We start with a nanobody that sits against the helices of a winged helix-turn-helix domain-containing protein from Nitrospirota. Its CDR2 covers a largely hydrophobic patch where helix meets strand, with CDR1, CDR3 and part of the framework gathered around it.

Here is the target: MKPRVSWDTLVRGNSEGRAMVDEQTIEDRIIETVSRSPGCLIEELALECPGLTWNQVFLAVDRLSRTGQLLLSRKGPGVYAVRVAAP

And here is the starting design: QLQLQESGPGLVKPSETLSLTCTVSGGSISNQYYFWGWIRQPPGKGLEWIGMILPSGFAGLNPSLENRVTISVDTSKNQFSLKLSSVTAADTAVYYCARSDEEGNSYGDFDVRGQGTLVTVSS

Predicted structure:
């Protein structure tokens, strides 16, 4: 099991950018990142998306899961791994 | 106007479970663009984020607390709740329920917050 990312790291890692936010742009970036790292934790995904805040990543993953574009695997309380859903 | 109100016992014995409910009025908890969460402030300390939940049941939890925390939502009652198991004196704090969205200025930032309720853990 991979080490968990600390709360302090998640907060600092996402504070660098407040890029213009577009839900279509957010979803595309999330899918691209998860495609390169299938099965990553959402906290790892957030660090791989420096222009997005934690809230933006969390909401985008929820939307993509509800539309069937991402699959979530619960690894523990509040810990989720993500992968792109197969066509 | 949206209002959030915490309710639950103000005194909890060590090793037991702290249980709070937040009742939302003046708005719907079912709006999928809002997070509903819990924060706390121990006496003399800063605010600590506990976690948040979406109407779908998808939850994000503070890693330092996650093994003791359950957050749940009841959309039919327009309520969400916190359970914190195995409490100690360190869990004594003012607990607030709150709402956030993707436009928060910092991670876990909340735009509407309840008045707060003191929960004391004592023998």
């Amino acid at each position: 099991m991979k080490p968990r990312v600390s709360w302090d790291t998640l907060v600092r890692g996402n504070s660098e950018g407040r890029a213009m936010v577009d839900e279509q742009t957010i979803e595309d970036r999330i899918i691209e990142t998860v495609s390169r790292s299938p099965g990553c934790l959402i906290e790892e995904l957030a660090l791989e998306c420096p222009g997005l805040t934690w809230n933006q990543v969390f909401l985008a993953v929820d939307r993509l899961s509800r539309t069937g574009q991402l699959l979530l695997s619960r690894k523990g309380p509040g810990v989720y791994a993500v992968r792109v859903a197969a066509p | 106007q949206l209002q959030l109100q915490e309710s639950g016992p103000g005194l909890v014995k060590p090793s037991e479970t702290l249980s709070l409910t937040c009742t939302v009025s003046g708005g719907s908890i079912s709006n999928q663009y809002y997070f509903w969460g819990w924060i706390r402030q121990p006496p003399g300390k800063g605010l600590e984020w506990i976690g948040m939940i979406l109407p779908s049941g998808f939850a994000g939890l503070n890693p330092s607390l996650e093994n003791r925390v359950t957050i749940s939502v009841d959309t039919s009652k327009n309520q969400f709740s916190l359970k914190l198991s195995s409490v100690t004196a360190a869990d004594t704090a003012v607990y607030y329920c709150a709402r956030s969205d993707e436009e928060g200025n910092s991670y876990g930032d909340f735009d509407v917050r309840g008045q707060g309720t003191l929960v004391t853990v004592s023998s």

The structures, and the direction of every change in binding, are computed predictions that no measurement has confirmed. Numbering runs sequentially along each chain, with no antibody scheme.

At the centre, binder F58 nestles into a pocket that includes the target's own F58. Binder F35 and L54 lie along the helix carrying target N55, L59 and D62, while binder S56 hydrogen-bonds to that D62, and binder S100 and the D101 backbone to that N55. Farther out, framework W49 and P63 rest on target W7, and framework E66 forms a salt bridge with target R4.

Each variant makes one swap in the working design, meaning the best binder so far. We begin with E102->D in CDR3, where the glutamate lies against target Q56 and L59. With it installed, the nanobody is predicted to be an inferior binder. No reliable pose emerges, but aspartate keeps the charge, so lost reach is a plausible cause.

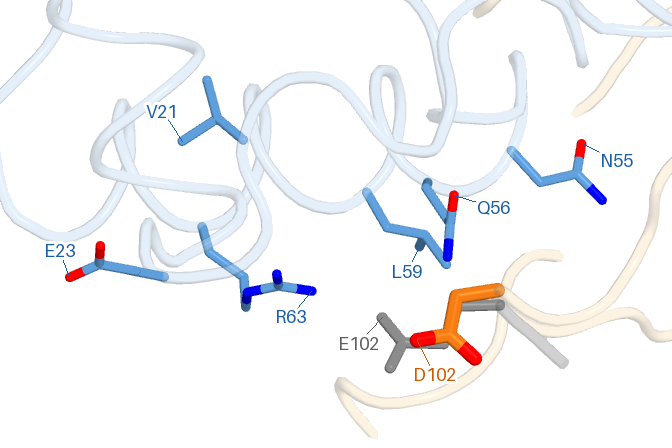
E102->D near target Q56, L59 and R63, with the old side chain gray, the new one orange and target residues blue. Dashes in these pictures mark polar contacts in a single prediction; the text follows the consensus of the predictions, so the two can differ.

L61->R replaces a CDR2 leucine that rests on target P77 and G78. The mutation compromises predicted affinity. Its placement is uncertain, though a long, charged side chain seems ill suited to this small, uncharged surface.

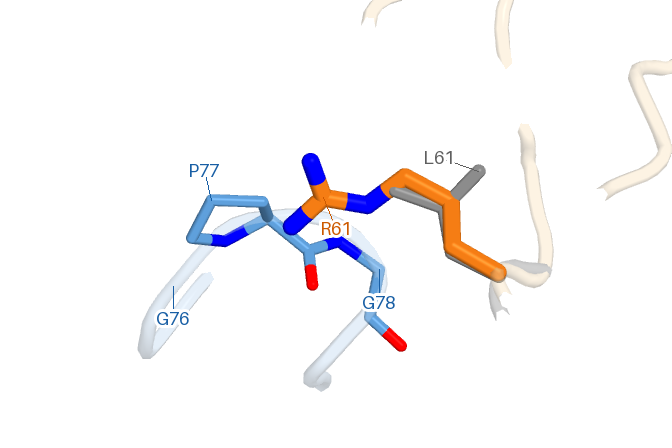
L61->R beside target P77 and G78, with the variant laid onto the earlier design's pose.

S100->K changes the serine that hydrogen-bonds to target N55. This form is expected to grip less tightly. We have no dependable structure, but lysine is probably too long to reproduce that close polar contact.

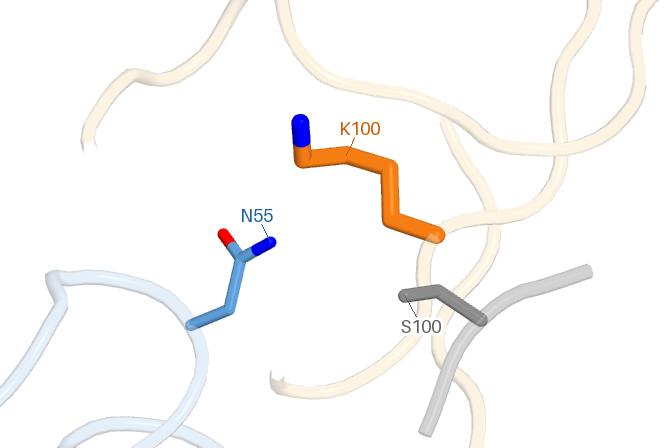
S100->K beside target N55.

Q32->R, in CDR1, replaces a glutamine hydrogen-bonded to target R66. The prediction puts it about level with the working design, so we keep glutamine. The arginine makes a salt bridge with target E23, which binder Y33 now also engages, but it lies against the like-charged target R63. Attraction and repulsion may cancel.

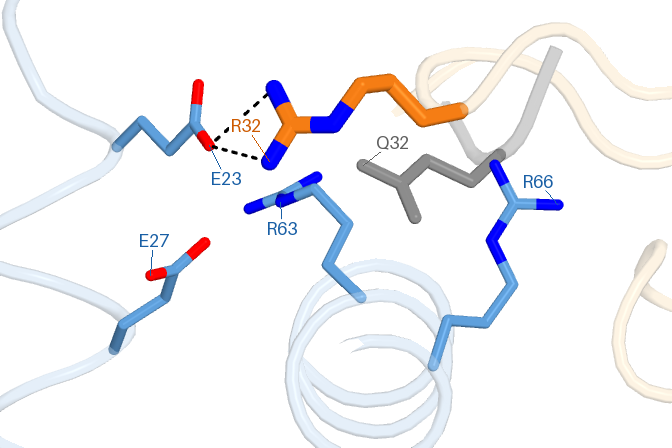
Q32->R among target E23, R63 and R66, with the old binder laid onto the new pose.

F35->L removes a CDR1 ring that touches target N55, F58 and L59. The computed verdict is favorable, and this becomes the working design. Leucine still meets target N55 and L59. Binder Q32 gives up its bond to target R66 and joins binder Y33 against target R63, while binder N62 reaches target W7. A smaller hydrophobe may let the surfaces settle together more comfortably.

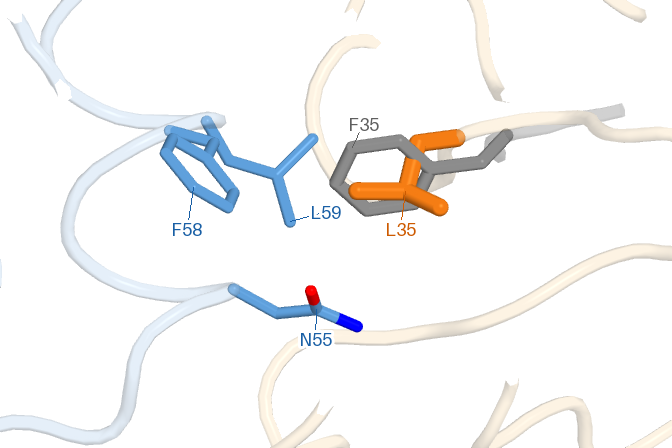
F35->L against target N55, F58 and L59.

With L35 in place comes A59->F, at a residue whose backbone hydrogen-bonds to target Y80. The modelled effect on binding is neutral, and alanine stays. The ring lies on target G78 and Y80, apparently without any net benefit over the backbone bond.

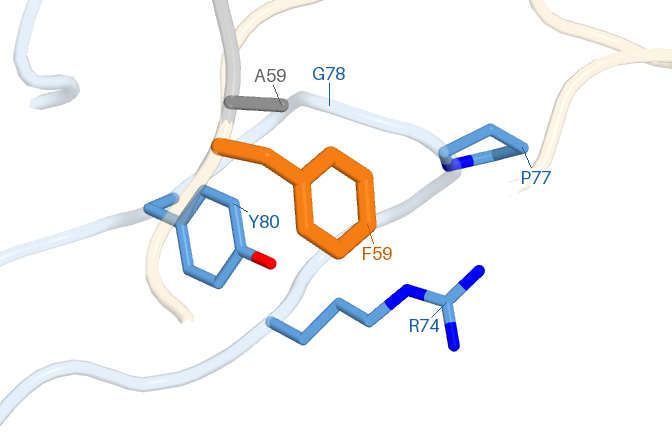
A59->F near target G78 and Y80.

E102->G removes a glutamate that now touches target Q56 and L59, forms a salt bridge with target R63, and bonds through its backbone to target T53. With glycine installed, we expect an inferior binder. The pose is unresolved; losing the side chain and loosening CDR3 could both contribute.

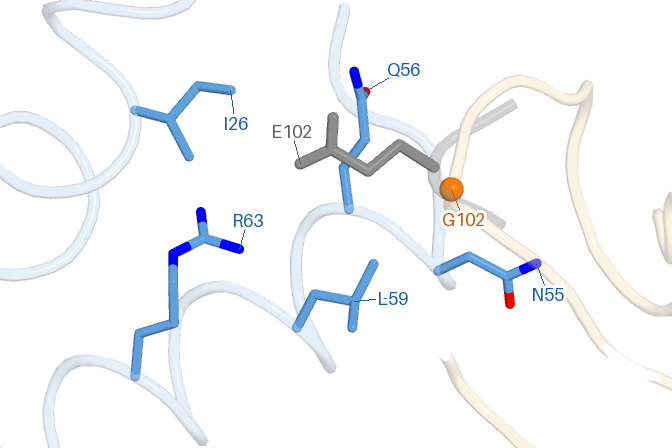
E102->G near target Q56, L59 and R63.

L54->D changes the CDR2 leucine lying on target L59 and D62. The mutation severely compromises predicted affinity. No trustworthy pose results, but the swap would trade hydrophobic packing for a negative charge beside the acidic target D62, a likely source of repulsion.

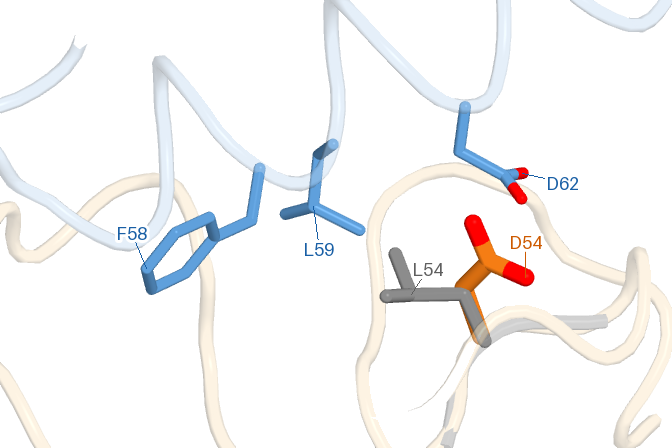
L54->D near target F58, L59 and D62, with the variant laid onto the earlier design's pose.

L54->I exchanges that same leucine, on target L59 and D62, for its isomer. This form is modelled to grip less tightly. Isoleucine touches target F58 and D62 but leaves L59, and binder Y107 comes off target F58. Small gains elsewhere do not compensate, suggesting that shape matters here along with hydrophobicity.

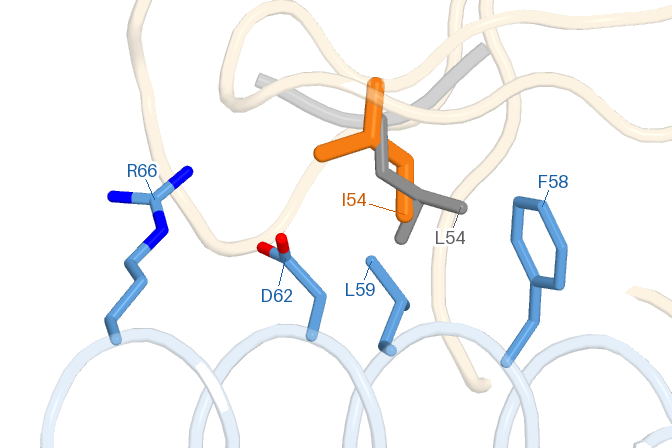
L54->I against target F58, L59 and D62.

L35->W puts tryptophan where leucine meets target N55 and L59. By prediction, it is likely a far poorer binder than the working design. It finds no convincing placement, perhaps because the double ring cannot fit against the helix.

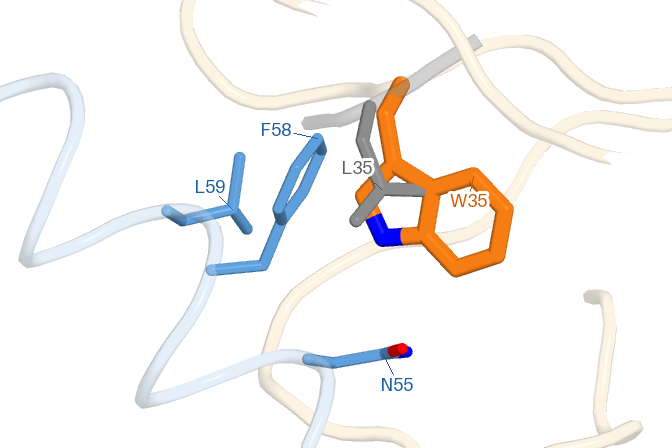
L35->W beside target N55, F58 and L59.

P55->A replaces a CDR2 proline that only grazes target D62 and R66. The prediction is favorable, and we carry A55 forward with L35. Alanine makes no lasting target contact, but binder M52 now reaches target W54, and binder Q32 regains its bond to target R66. Binder Q32 and Y33 leave target R63, and binder P63 leaves target W7. The benefit looks indirect, possibly from freeing the loop of proline's constraint.

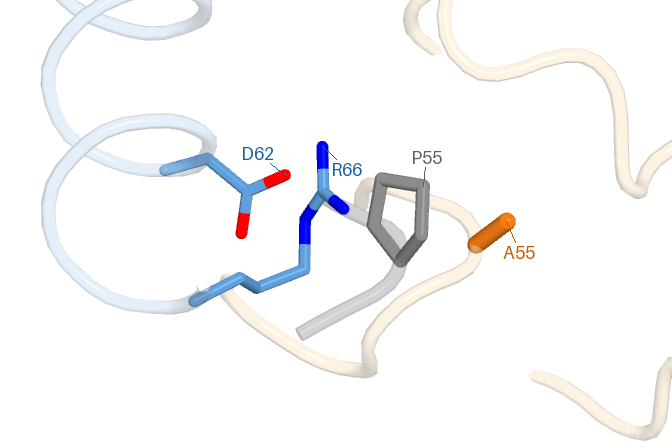
P55->A near target D62 and R66.

L35->V shortens the side chain resting on target N55 and L59. The computed effect on binding is negative. Valine keeps only the L59 contact, and although binder E102 also gains that partner, valine seems too short to fill the space.

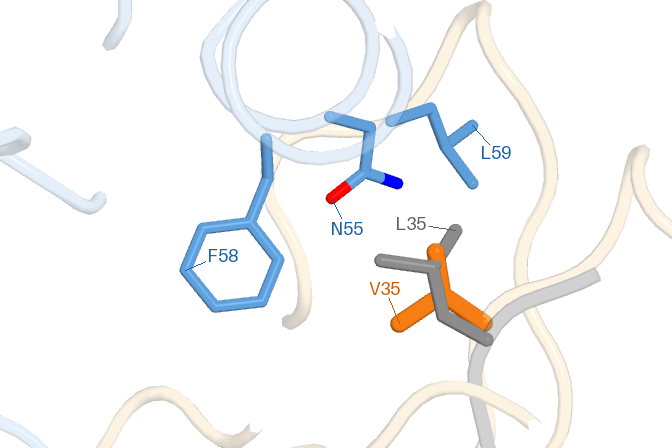
L35->V beside target N55, F58 and L59.

L35->Y brings a ring back to the leucine's place against target N55 and L59. With it installed, the nanobody is predicted to be a far inferior binder. There is no firm pose to inspect, but all three aromatics tried here trail leucine, which points to crowding. Burying a hydroxyl may add to the cost.

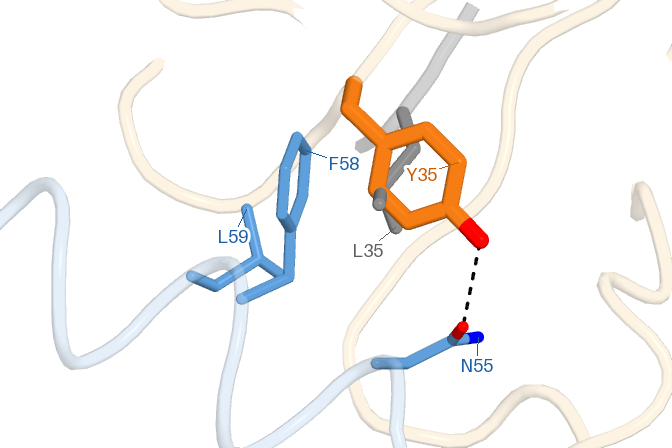
L35->Y beside target N55, F58 and L59.

F58->S changes the binder residue seated among target I42, F58, V61, D62, L72 and Y80. The mutation sharply reduces modelled affinity. Serine merely brushes target L72 and Y80, and binder Q32 loses its bond to target R66. Presumably the pocket is left mostly empty.

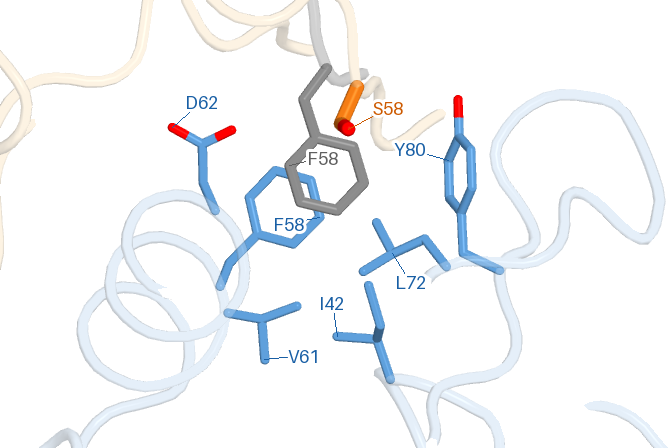
Binder F58->S among target I42, F58, V61, L72 and Y80.

Now E102->G returns in the design carrying A55, where the glutamate only skims target T53, N55, Q56 and L59. This form is expected to grip far less tightly, and it yields no clear pose. Such light contacts do not explain so large a loss; glycine may make CDR3 too flexible.

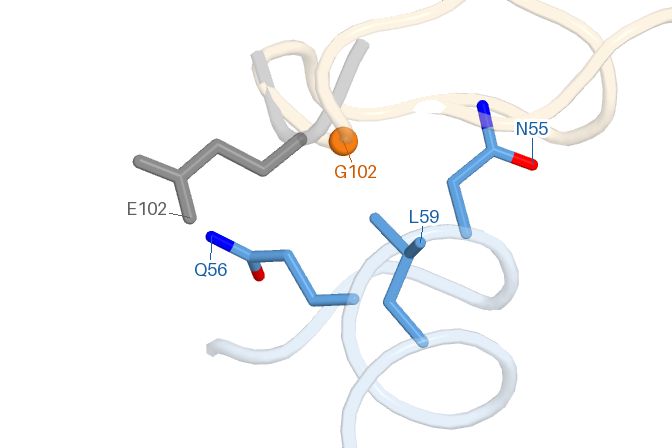
E102->G near target N55, Q56 and L59.

G60->D adds a side chain where the binder has only faint contact with target F58. The calculation makes it likely a poorer binder than the working design. Aspartate hydrogen-bonds to target W54 and presses against target W54 and F58, while binder Q32 loses its bond to target R66. Burying a charge among aromatic rings may cost more than the new contacts return.

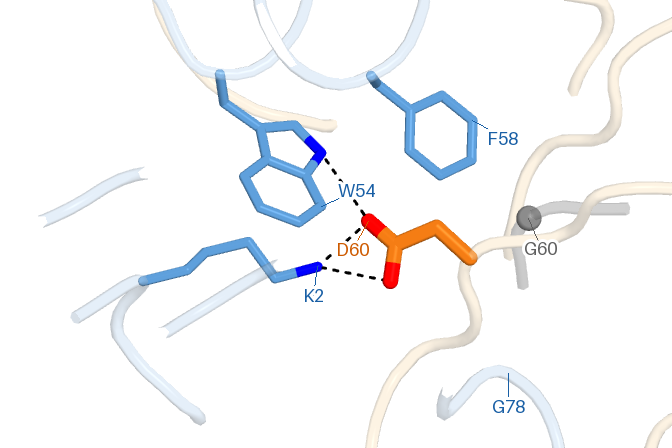
G60->D beside target W54 and F58.

F58->M replaces the binder's ring in the pocket of target I42, F58, V61, D62, L72 and Y80. The modelled result is favorable, so M58 joins the working design. Methionine keeps all those partners, while the binder's A59 backbone bonds to target Y80 and binder P63 returns to target W7. A flexible hydrophobe may fill the pocket while letting the neighbouring backbone draw closer.

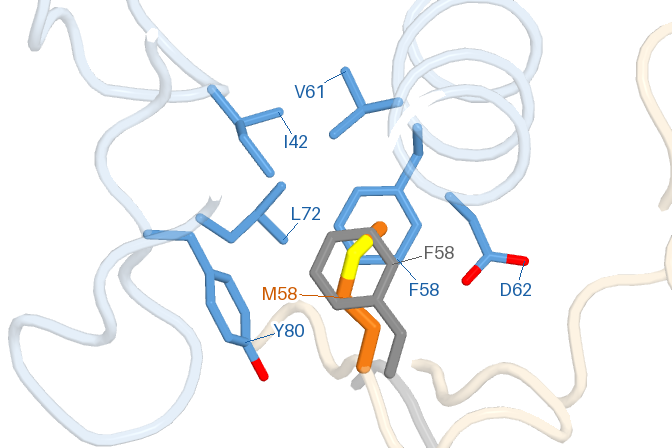
Binder F58->M among target I42, F58, V61, L72 and Y80.

N105->R changes a CDR3 residue in glancing contact with target V11, S15, T53 and N55. The predicted effect on binding is neutral, and asparagine stays. Arginine lies against target R18, where like charges may offset the added packing.

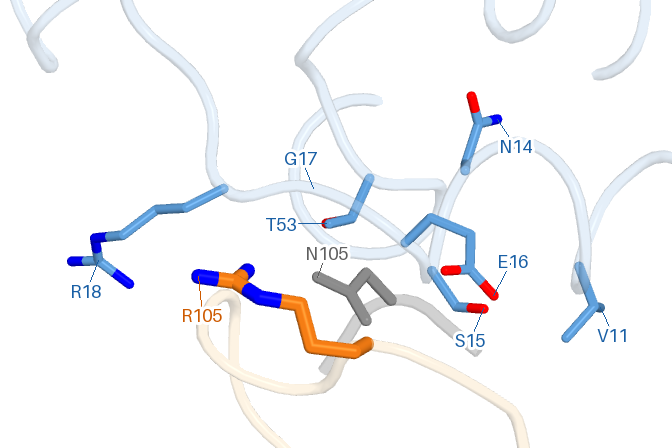
N105->R near target V11, S15 and R18.

M58->Y puts tyrosine where methionine contacts target I42, F58, V61, D62, L72 and Y80. With it installed, we predict a far inferior binder. Tyrosine retains only target F58, L72 and Y80; CDR1 contacts rearrange, and binder Y107 leaves target V11. Since phenylalanine reaches the whole pocket, the added hydroxyl probably keeps the ring from seating.

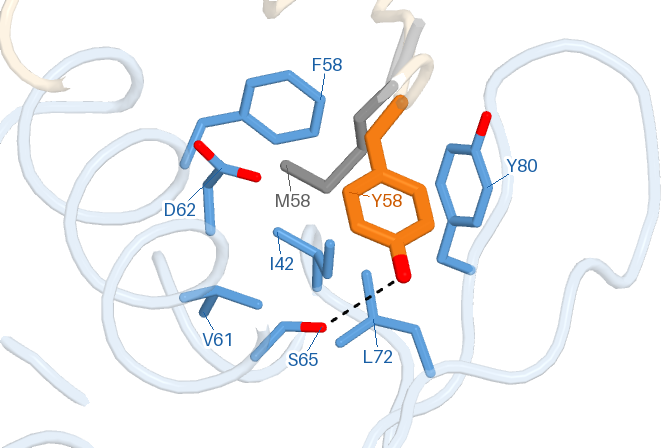
M58->Y among target I42, F58, V61, L72 and Y80.

The best design overall therefore carries F35->L, P55->A and F58->M. It is predicted to bind far better than the start, with moderate confidence in the modelled interface.

Here is its sequence: QLQLQESGPGLVKPSETLSLTCTVSGGSISNQYYLWGWIRQPPGKGLEWIGMILASGMAGLNPSLENRVTISVDTSKNQFSLKLSSVTAADTAVYYCARSDEEGNSYGDFDVRGQGTLVTVSS

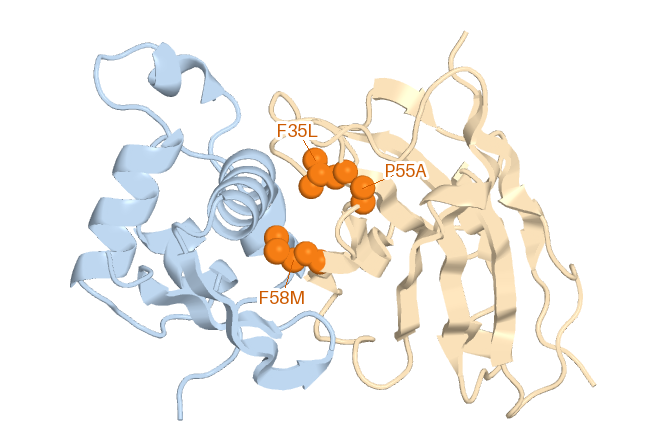
The whole final complex, with the target pale blue, the binder pale orange and the side chains that differ from the start as orange spheres.

So what does this target want? The predictions favor a core of well-fitted, non-aromatic hydrophobes on the binder: methionine at 58 for the pocket around target V61, L72 and Y80, and leucines at 35 and 54 against the helix at target F58 and L59. Beside these, they prefer alanine to proline at binder position 55. Around the core, they favor keeping binder G60 small, L61 on target P77 and G78, S100 bonded to target N55, and E102 at full length. The binder's S56 bond to target D62 and its framework contacts with target W7 and R4 persist, though no swap tests them.

The predictions argue against aromatics or valine at binder position 35, serine or tyrosine at 58, isoleucine at 54, and the charges tried at 54, 60, 61 and 100. Larger side chains at 32, 59 and 105 find new contacts but bring no predicted gain.